User: The target is peptide deformylase from an Altiarchaeales archaeon.

Target sequence: MHLINNKEYSKEDFEKRLRFETEPVKRVTPVLQQVAVDLLEEMYNLNAIGLAANQVGLRMRLCSIDPAFMQNKKMPVIMFNPEVVECGEEFFTSPEGCLSLPGLGLKVPRIRNVKVKFLGLDGKEYTIEDDNSLLSAVIQHEIDHLDGFLMTDRSLEKIEINYNTEV

Starting minibinder: MNLLEEIISTKDKDEKLSEGEFDALEFILKRSGGEELYEIIKKAKTAEEVLKYLREYVKENPNVKISDEGDLFFKK

Modelled complex:
């Protein structure tokens, strides 16, 4: 897997590879299970708590997240076809970085509560609904990637990035 | 049956692979030195053609084995 970032890719190639709505998978096959495990391993190798498949050149609706990794715990969630099915109205400010935008940190407005439906690695449907602001922000960040959006579409208010906030 | 053959076995013979499915094949093959095989497979129009090209490649290259995980192994 090779991370798509704005330092190694031309503006044209970067936009082409990240600025599209990803196609949902029809079925979680054994090949897609292996690809999802490899995506999760790449996320950890990049020292990140979230990674979308299109950030590494996979044109499918898949992401991995693990907010617990900020505290050196591994509690990963693999999400095929993640979809926000309900959301609150309250926003909060999330300090975010992005692996595809190295060195950039932003204060990003995110919805505090989201209800997310997805297919797990076993191909079964799951729902996450949680008041955990970090989890909520990471999920929204990765779904944005899968929809062809970057955090720069939502904020231009810069911050100094600490190691623990990249996704 | 390896992971490459499994992706094909779940499809109708005339069905095309999605862009994401080709990306998965490319990733699996290229991580183990299978770039040549991927260049052959990506020319396929149908799932049956992908399987045909895969089997022909393995037949023509007796030093090549495919693991259960879909990795190509080249014997020297």
């Amino acid at each position: 897997m090779h991370l798509i970032n704005n330092k190694e890719y031309s503006k044209e190639d970067f936009e082409k590879r990240l600025r599209f709505e990803t196609e949902p998978v029809k079925r979680v096959t054994p090949v897609l299970q292996q690809v999802a495990v490899d995506l999760l391993e790449e996320m950890y190798n990049l020292n990140a708590i979230g990674l979308a498949a299109n950030q590494v050149g996979l044109r499918m609706r898949l992401c991995s997240i693990d907010p617990a990794f900020m505290q050196n715990k591994k509690m990963p969630v693999i999400m095929f076809n993640p979809e926000v099915v309900e959301c609150g109205e309250e926003f909060f400010t999330s300090p975010e970085g992005c692996l595809s935008l190295p060195g950039l940190g932003l204060k990003v407005p995110r919805i505090r509560n989201v209800k997310v439906k997805f297919l797990g690695l076993d191909g079964k449907e799951y729902t996450i609904e949680d008041d955990n602001s970090l989890l909520s922000a990471v999920i929204q960040h990765e779904i944005d990637h899968l929809d062809g959006f970057l955090m720069t579409d939502r904020s231009l208010e810069k911050i100094e990035i600490n190691y623990n906030t990249e996704v | 049956m390896n992971l490459l053959e499994e992706i094909i076995s779940t499809k109708d013979k005339d069905e095309k692979l999605s862009e994401g499915e080709f990306d998965a094949l490319e990733f699996i093959l290229k991580r183990s030195g299978g770039e040549e095989l991927y260049e052959i497979i990506k020319k396929a129009k149908t799932a049956e053609e992908v399987l045909k090209y895969l089997r022909e490649y393995v037949k023509e290259n007796p030093n090549v084995k495919i693991s259960d995980e879909g990795d190509l192994f080249f014997k020297k």

Model: All structures and outcomes here are computed predictions, not laboratory measurements.

User: How does the binder mutation I7->H affect the favourability of binding?

Model: It is predicted to go up. In the first helix, I7 rests against target V31. Histidine keeps that contact and also packs against and hydrogen bonds to target T29, which may suit this partly polar spot. Binder F27 gains target V35, while binder L3 and E6 lose target V31 and P30, respectively. H7 is carried forward.

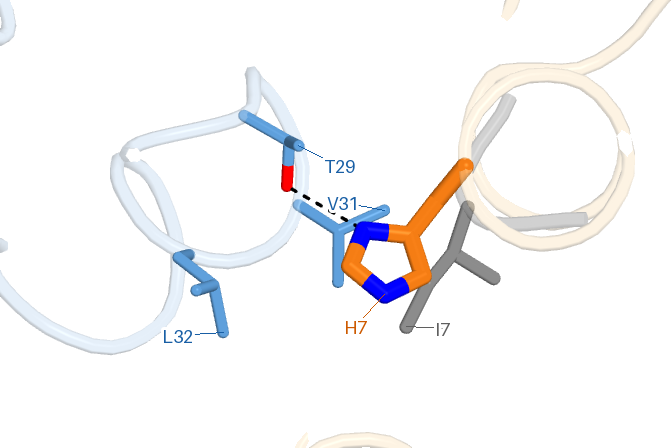
I7->H near target T29, V31 and L32, with the old side chain gray, the new one orange and target residues blue. Each close-up shows one of several predicted models, with close polar atoms joined by dashes; the text follows the consensus of the predictions, so the two can differ.

User: Is D23->V an upgrade?

Model: No, a large predicted downgrade. D23, in the second helix, lies against target L58 and R59, with a salt bridge to R59 and a hydrogen bond to its backbone. Valine's side chain can form neither bond, and no reliable bound arrangement emerges.

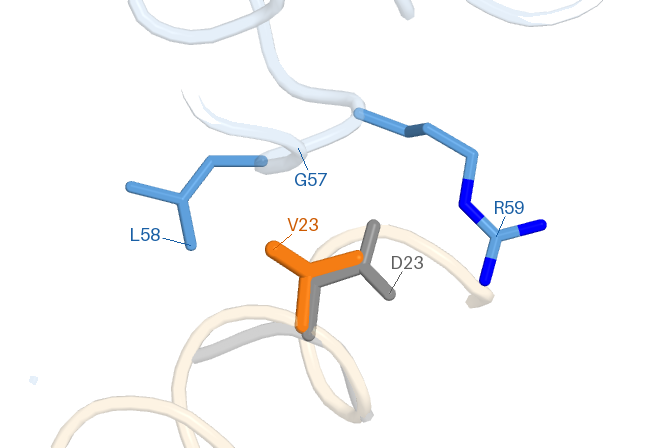
D23->V laid onto the earlier pose, near target G57, L58 and R59.

User: Would D23->N be a step backward?

Model: Yes, modelled binding worsens sharply, and the binder's placement is uncertain. Asparagine has aspartate's size and can hydrogen bond, but is neutral. That suggests the negative charge beside target R59 matters.

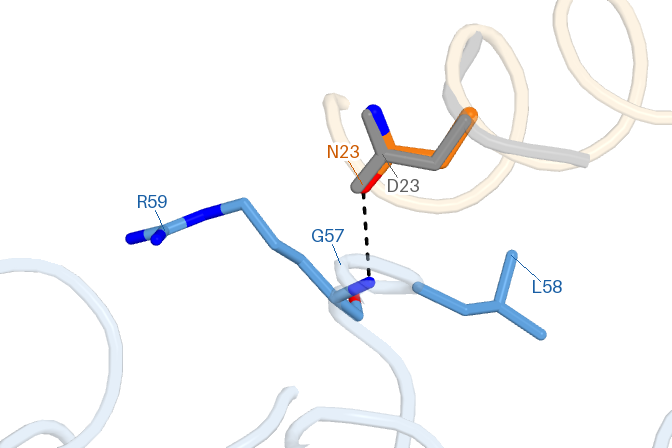
D23->N near target G57, L58 and R59.

User: If L4->F, E19->Q and D23->E were the only differences from the best design so far, would binding stay the same?

Model: No, it is expected to fall steeply, with no dependable pose. L4 only grazes target V31, whereas E19 and D23 both form salt bridges with target R59. Glutamine removes one charge and glutamate shifts the other, but their effects cannot be separated here.

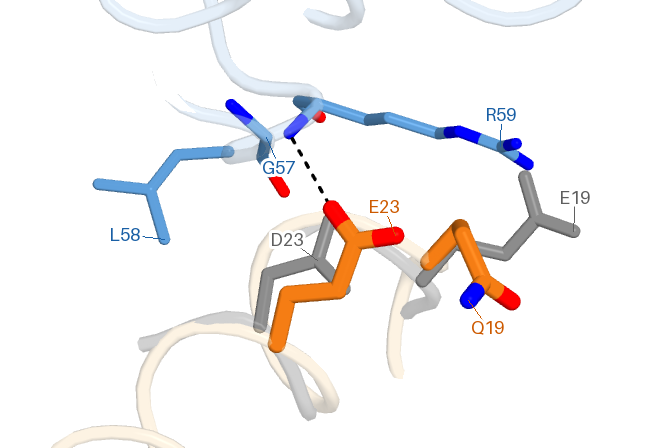
D23->E and E19->Q near target G57, L58 and R59.

User: Would a variant with G20->V, D23->N and F27->M outcompete the best design so far?

Model: No, it is predicted to lose badly, and its position is unresolved. Valine adds bulk where G20 skims target R59 and M60, and methionine replaces a ring lying against target M1, V35, D38 and L58. D23->N is very damaging alone, so this says little about the other two.

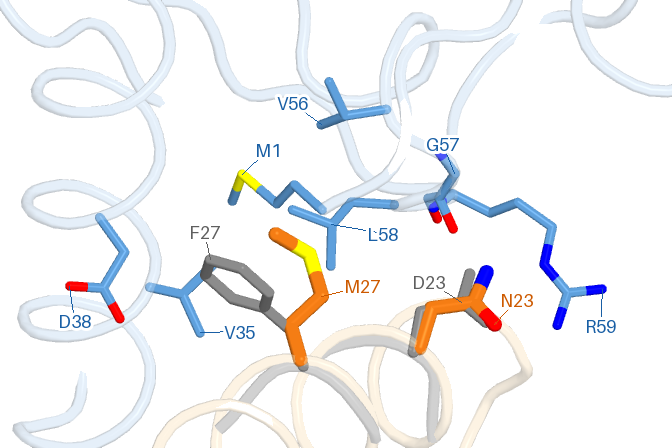
F27->M and D23->N laid onto the earlier pose, near target M1, V35, D38, V56, G57, L58 and R59.

User: Does the D23->W variant bind more tightly?

Model: No, predicted binding is far weaker, without a credible pose. Tryptophan offers much more surface, but that apparently cannot replace the carboxylate paired with target R59.

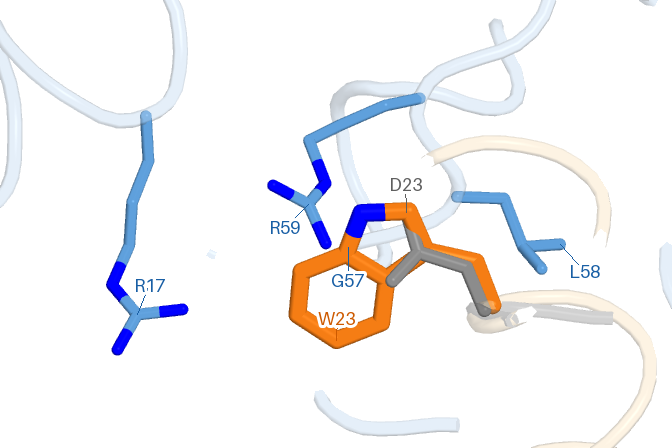
D23->W laid onto the earlier pose, near target R17, G57, L58 and R59.

User: What does E21->F do to the favourability of binding?

Model: It drops greatly in the prediction, and the pose becomes uncertain. E21, in the second helix, only brushes target M60, so the contacts do not explain a loss this large.

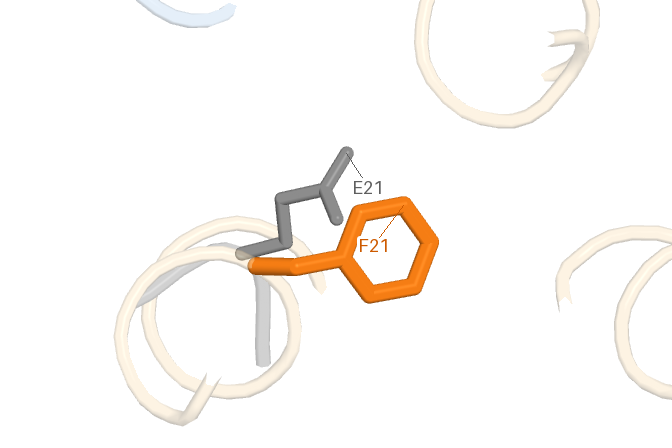
E21->F, with no target residue close enough to be drawn.

User: Would A24->K count as an upgrade?

Model: No, it is modelled as a major downgrade, with no settled placement. A24, also in the second helix, lightly touches target L32, V35, L58 and M60. Lysine probably brings too much length, as well as a charge, into this hydrophobic patch.

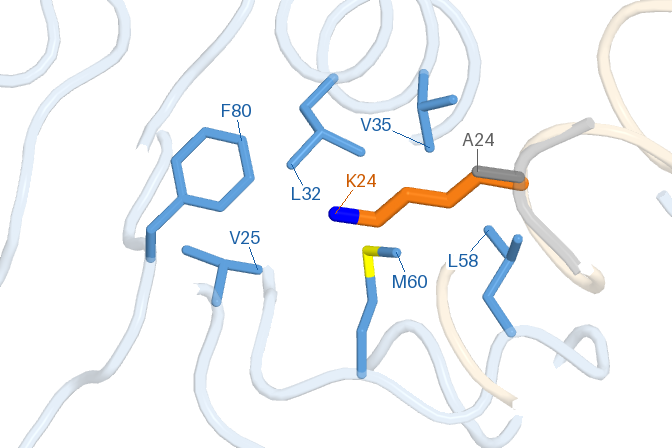
A24->K laid onto the earlier pose, near target V25, L32, V35, L58, M60 and F80.

User: Is A24->Q a step backward?

Model: Yes, a long one by prediction, again leaving the pose in doubt. Glutamine is neutral, so charge alone seems not to be the problem. Its size or polarity may be a poor match for the patch around target V35 and L58.

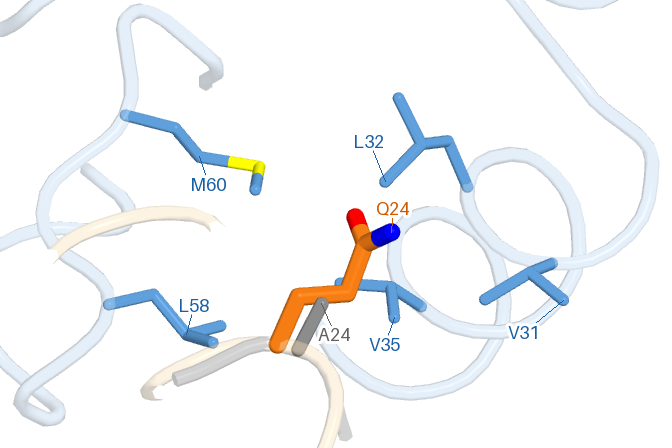
A24->Q laid onto the earlier pose, near target V31, L32, V35, L58 and M60.

User: With D23->Y as the only change, would binding remain the same?

Model: No, computed binding decreases greatly, and no trustworthy pose appears. Tyrosine's hydroxyl can hydrogen bond, but like the other neutral replacements it cannot keep the salt bridge to target R59.

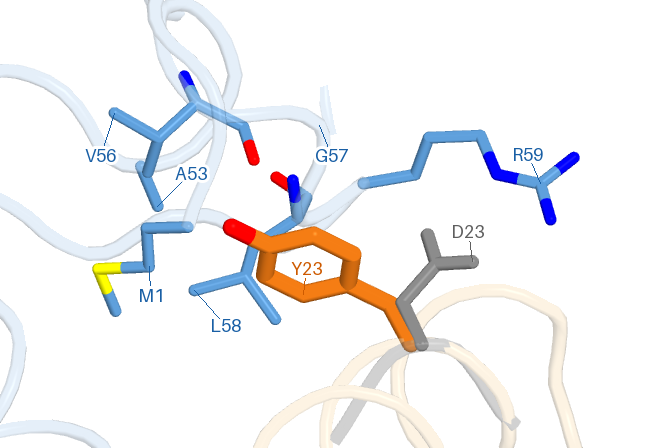
D23->Y laid onto the earlier pose, near target M1, A53, V56, G57, L58 and R59.

User: Would the S18->R variant outcompete the best design so far?

Model: No, the prediction is that it would lose. S18, in the loop before the second helix, has only a glancing contact with target E23. Arginine forms a salt bridge with that residue and a hydrogen bond to the backbone of target P24, but also lies against the positive target K26. Repulsion there may outweigh the new bonds.

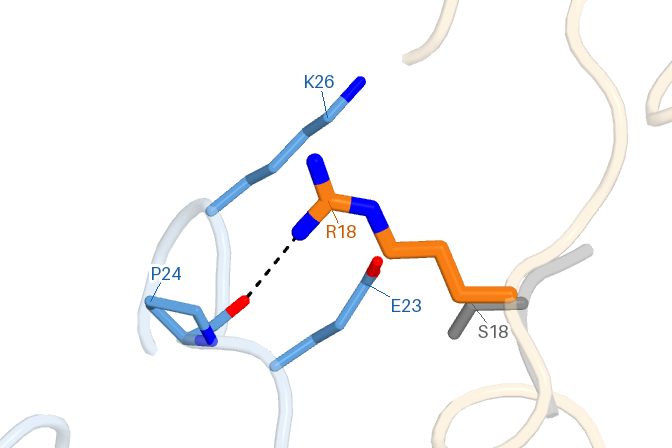
S18->R near target E23, P24 and K26.

User: Does A24->F give tighter binding?

Model: No, binding is expected to be much weaker, with no convincing pose. Phenylalanine is hydrophobic like target L32, V35, L58 and M60, yet fares as poorly as lysine and glutamine. All are larger than alanine, so lack of room is the likeliest shared cause.

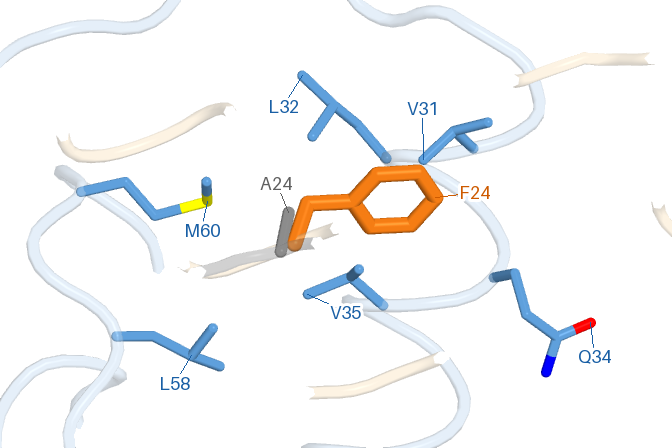
A24->F laid onto the earlier pose, near target V31, L32, Q34, V35, L58 and M60.

User: How is the favourability of binding affected by F27->Y?

Model: It is predicted to rise substantially. The ring, in the second helix, stays against target M1 and D38 and gives up target V35 and L58. Its new hydroxyl hydrogen bonds to D38, plausibly supplying a partner that phenylalanine cannot. Binder E6 and T10 also pick up target P30 and R27, respectively, and binder G20 forms a backbone hydrogen bond with target R59. Y27 joins H7 in the best design so far.

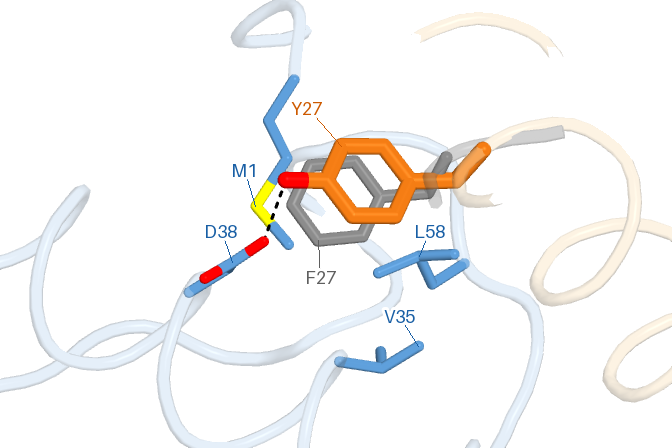
F27->Y near target M1, V35, D38 and L58.

User: Is combining H7->I, Y27->F and R31->K an upgrade?

Model: No, a severe predicted downgrade. The two reversions remove the hydrogen bonds to target T29 and D38. I7 has no stable contact, and binder L4 loses target V31. Lysine keeps the salt bridge that binder R31 makes with target D38, so the reversions seem the likelier cause, though lysine's share is unknown.

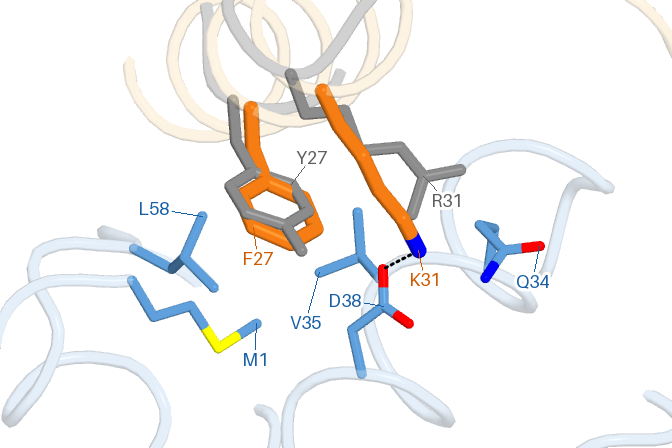
Y27->F and R31->K near target M1, Q34, V35, D38 and L58.

User: Would D23->E, I28->L and D71->E together be a step backward?

Model: Yes, modelled binding worsens, though the binder holds a pose. Glutamate at 23 keeps aspartate's bonds to target R59, consistent with charge mattering there. L28, in the second helix, adds target V31 to the Q34 and V35 that isoleucine touches. E71, on a strand, just reaches target Q34, where aspartate has no lasting contact. However, binder E6 loses target P30, and binder G20 loses its backbone bond to target R59. The fit may have shifted, but no single mutation can be blamed.

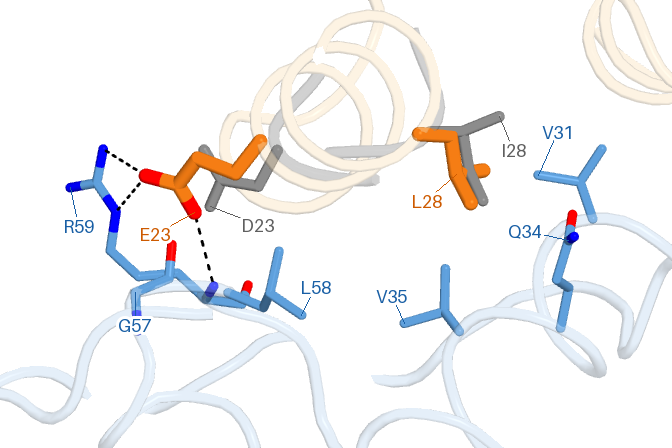
D23->E and I28->L near target V31, Q34, V35, G57, L58 and R59.

User: If only L3->I, L4->F and A44->G differed from the best design so far, would binding be unchanged?

Model: No, it is predicted to increase greatly. In the first helix, I3 keeps leucine's contact with target P30 and adds target V31, while F4 rests on V31 as L4 does. Loop position 44 has no steady target contact before or after. Binder E69 gains target Q34, and binder G20 loses its backbone bond to target R59. Better hydrophobic cover of P30 and V31 may explain the gain, but the credit cannot be divided. All three mutations are kept.

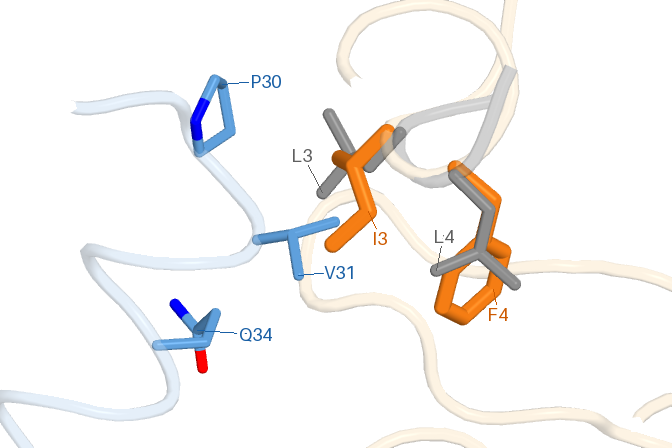
L3->I and L4->F near target P30, V31 and Q34.

User: Which design is best overall, and what does this target want?

Model: That last variant, carrying L3->I, L4->F, I7->H, F27->Y and A44->G. It has a confidently modelled interface and is predicted to bind far better than the start.

Final sequence: MNIFEEHISTKDKDEKLSEGEFDALEYILKRSGGEELYEIIKKGKTAEEVLKYLREYVKENPNVKISDEGDLFFKK

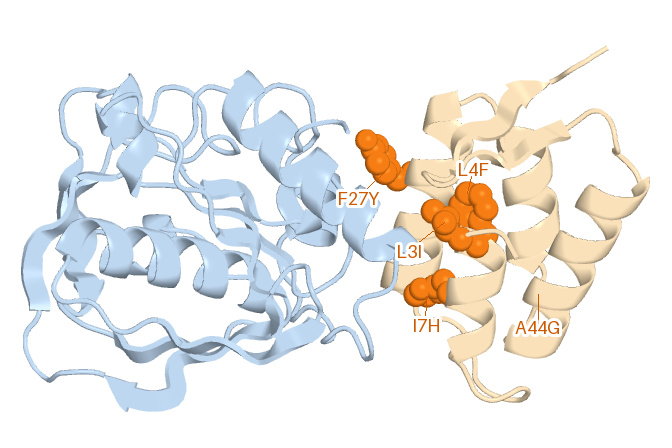
The final complex, with the target pale blue, the binder pale orange and side chains that differ from the start as orange spheres.

The predictions favor a first helix with hydrophobic residues at 3 and 4 covering target P30 and V31, and histidine at 7 hydrogen bonding to target T29. In the second helix, they favor aspartate at 23 facing target R59, supported by binder E19, and a small alanine at 24. Tyrosine at 27 bonds to target D38, with binder R31 adding a salt bridge and binder I28 resting on target Q34 and V35.

They disfavor neutral replacements at binder position 23, larger side chains at 24, arginine at 18 beside target K26, and, for unclear reasons, phenylalanine at 21.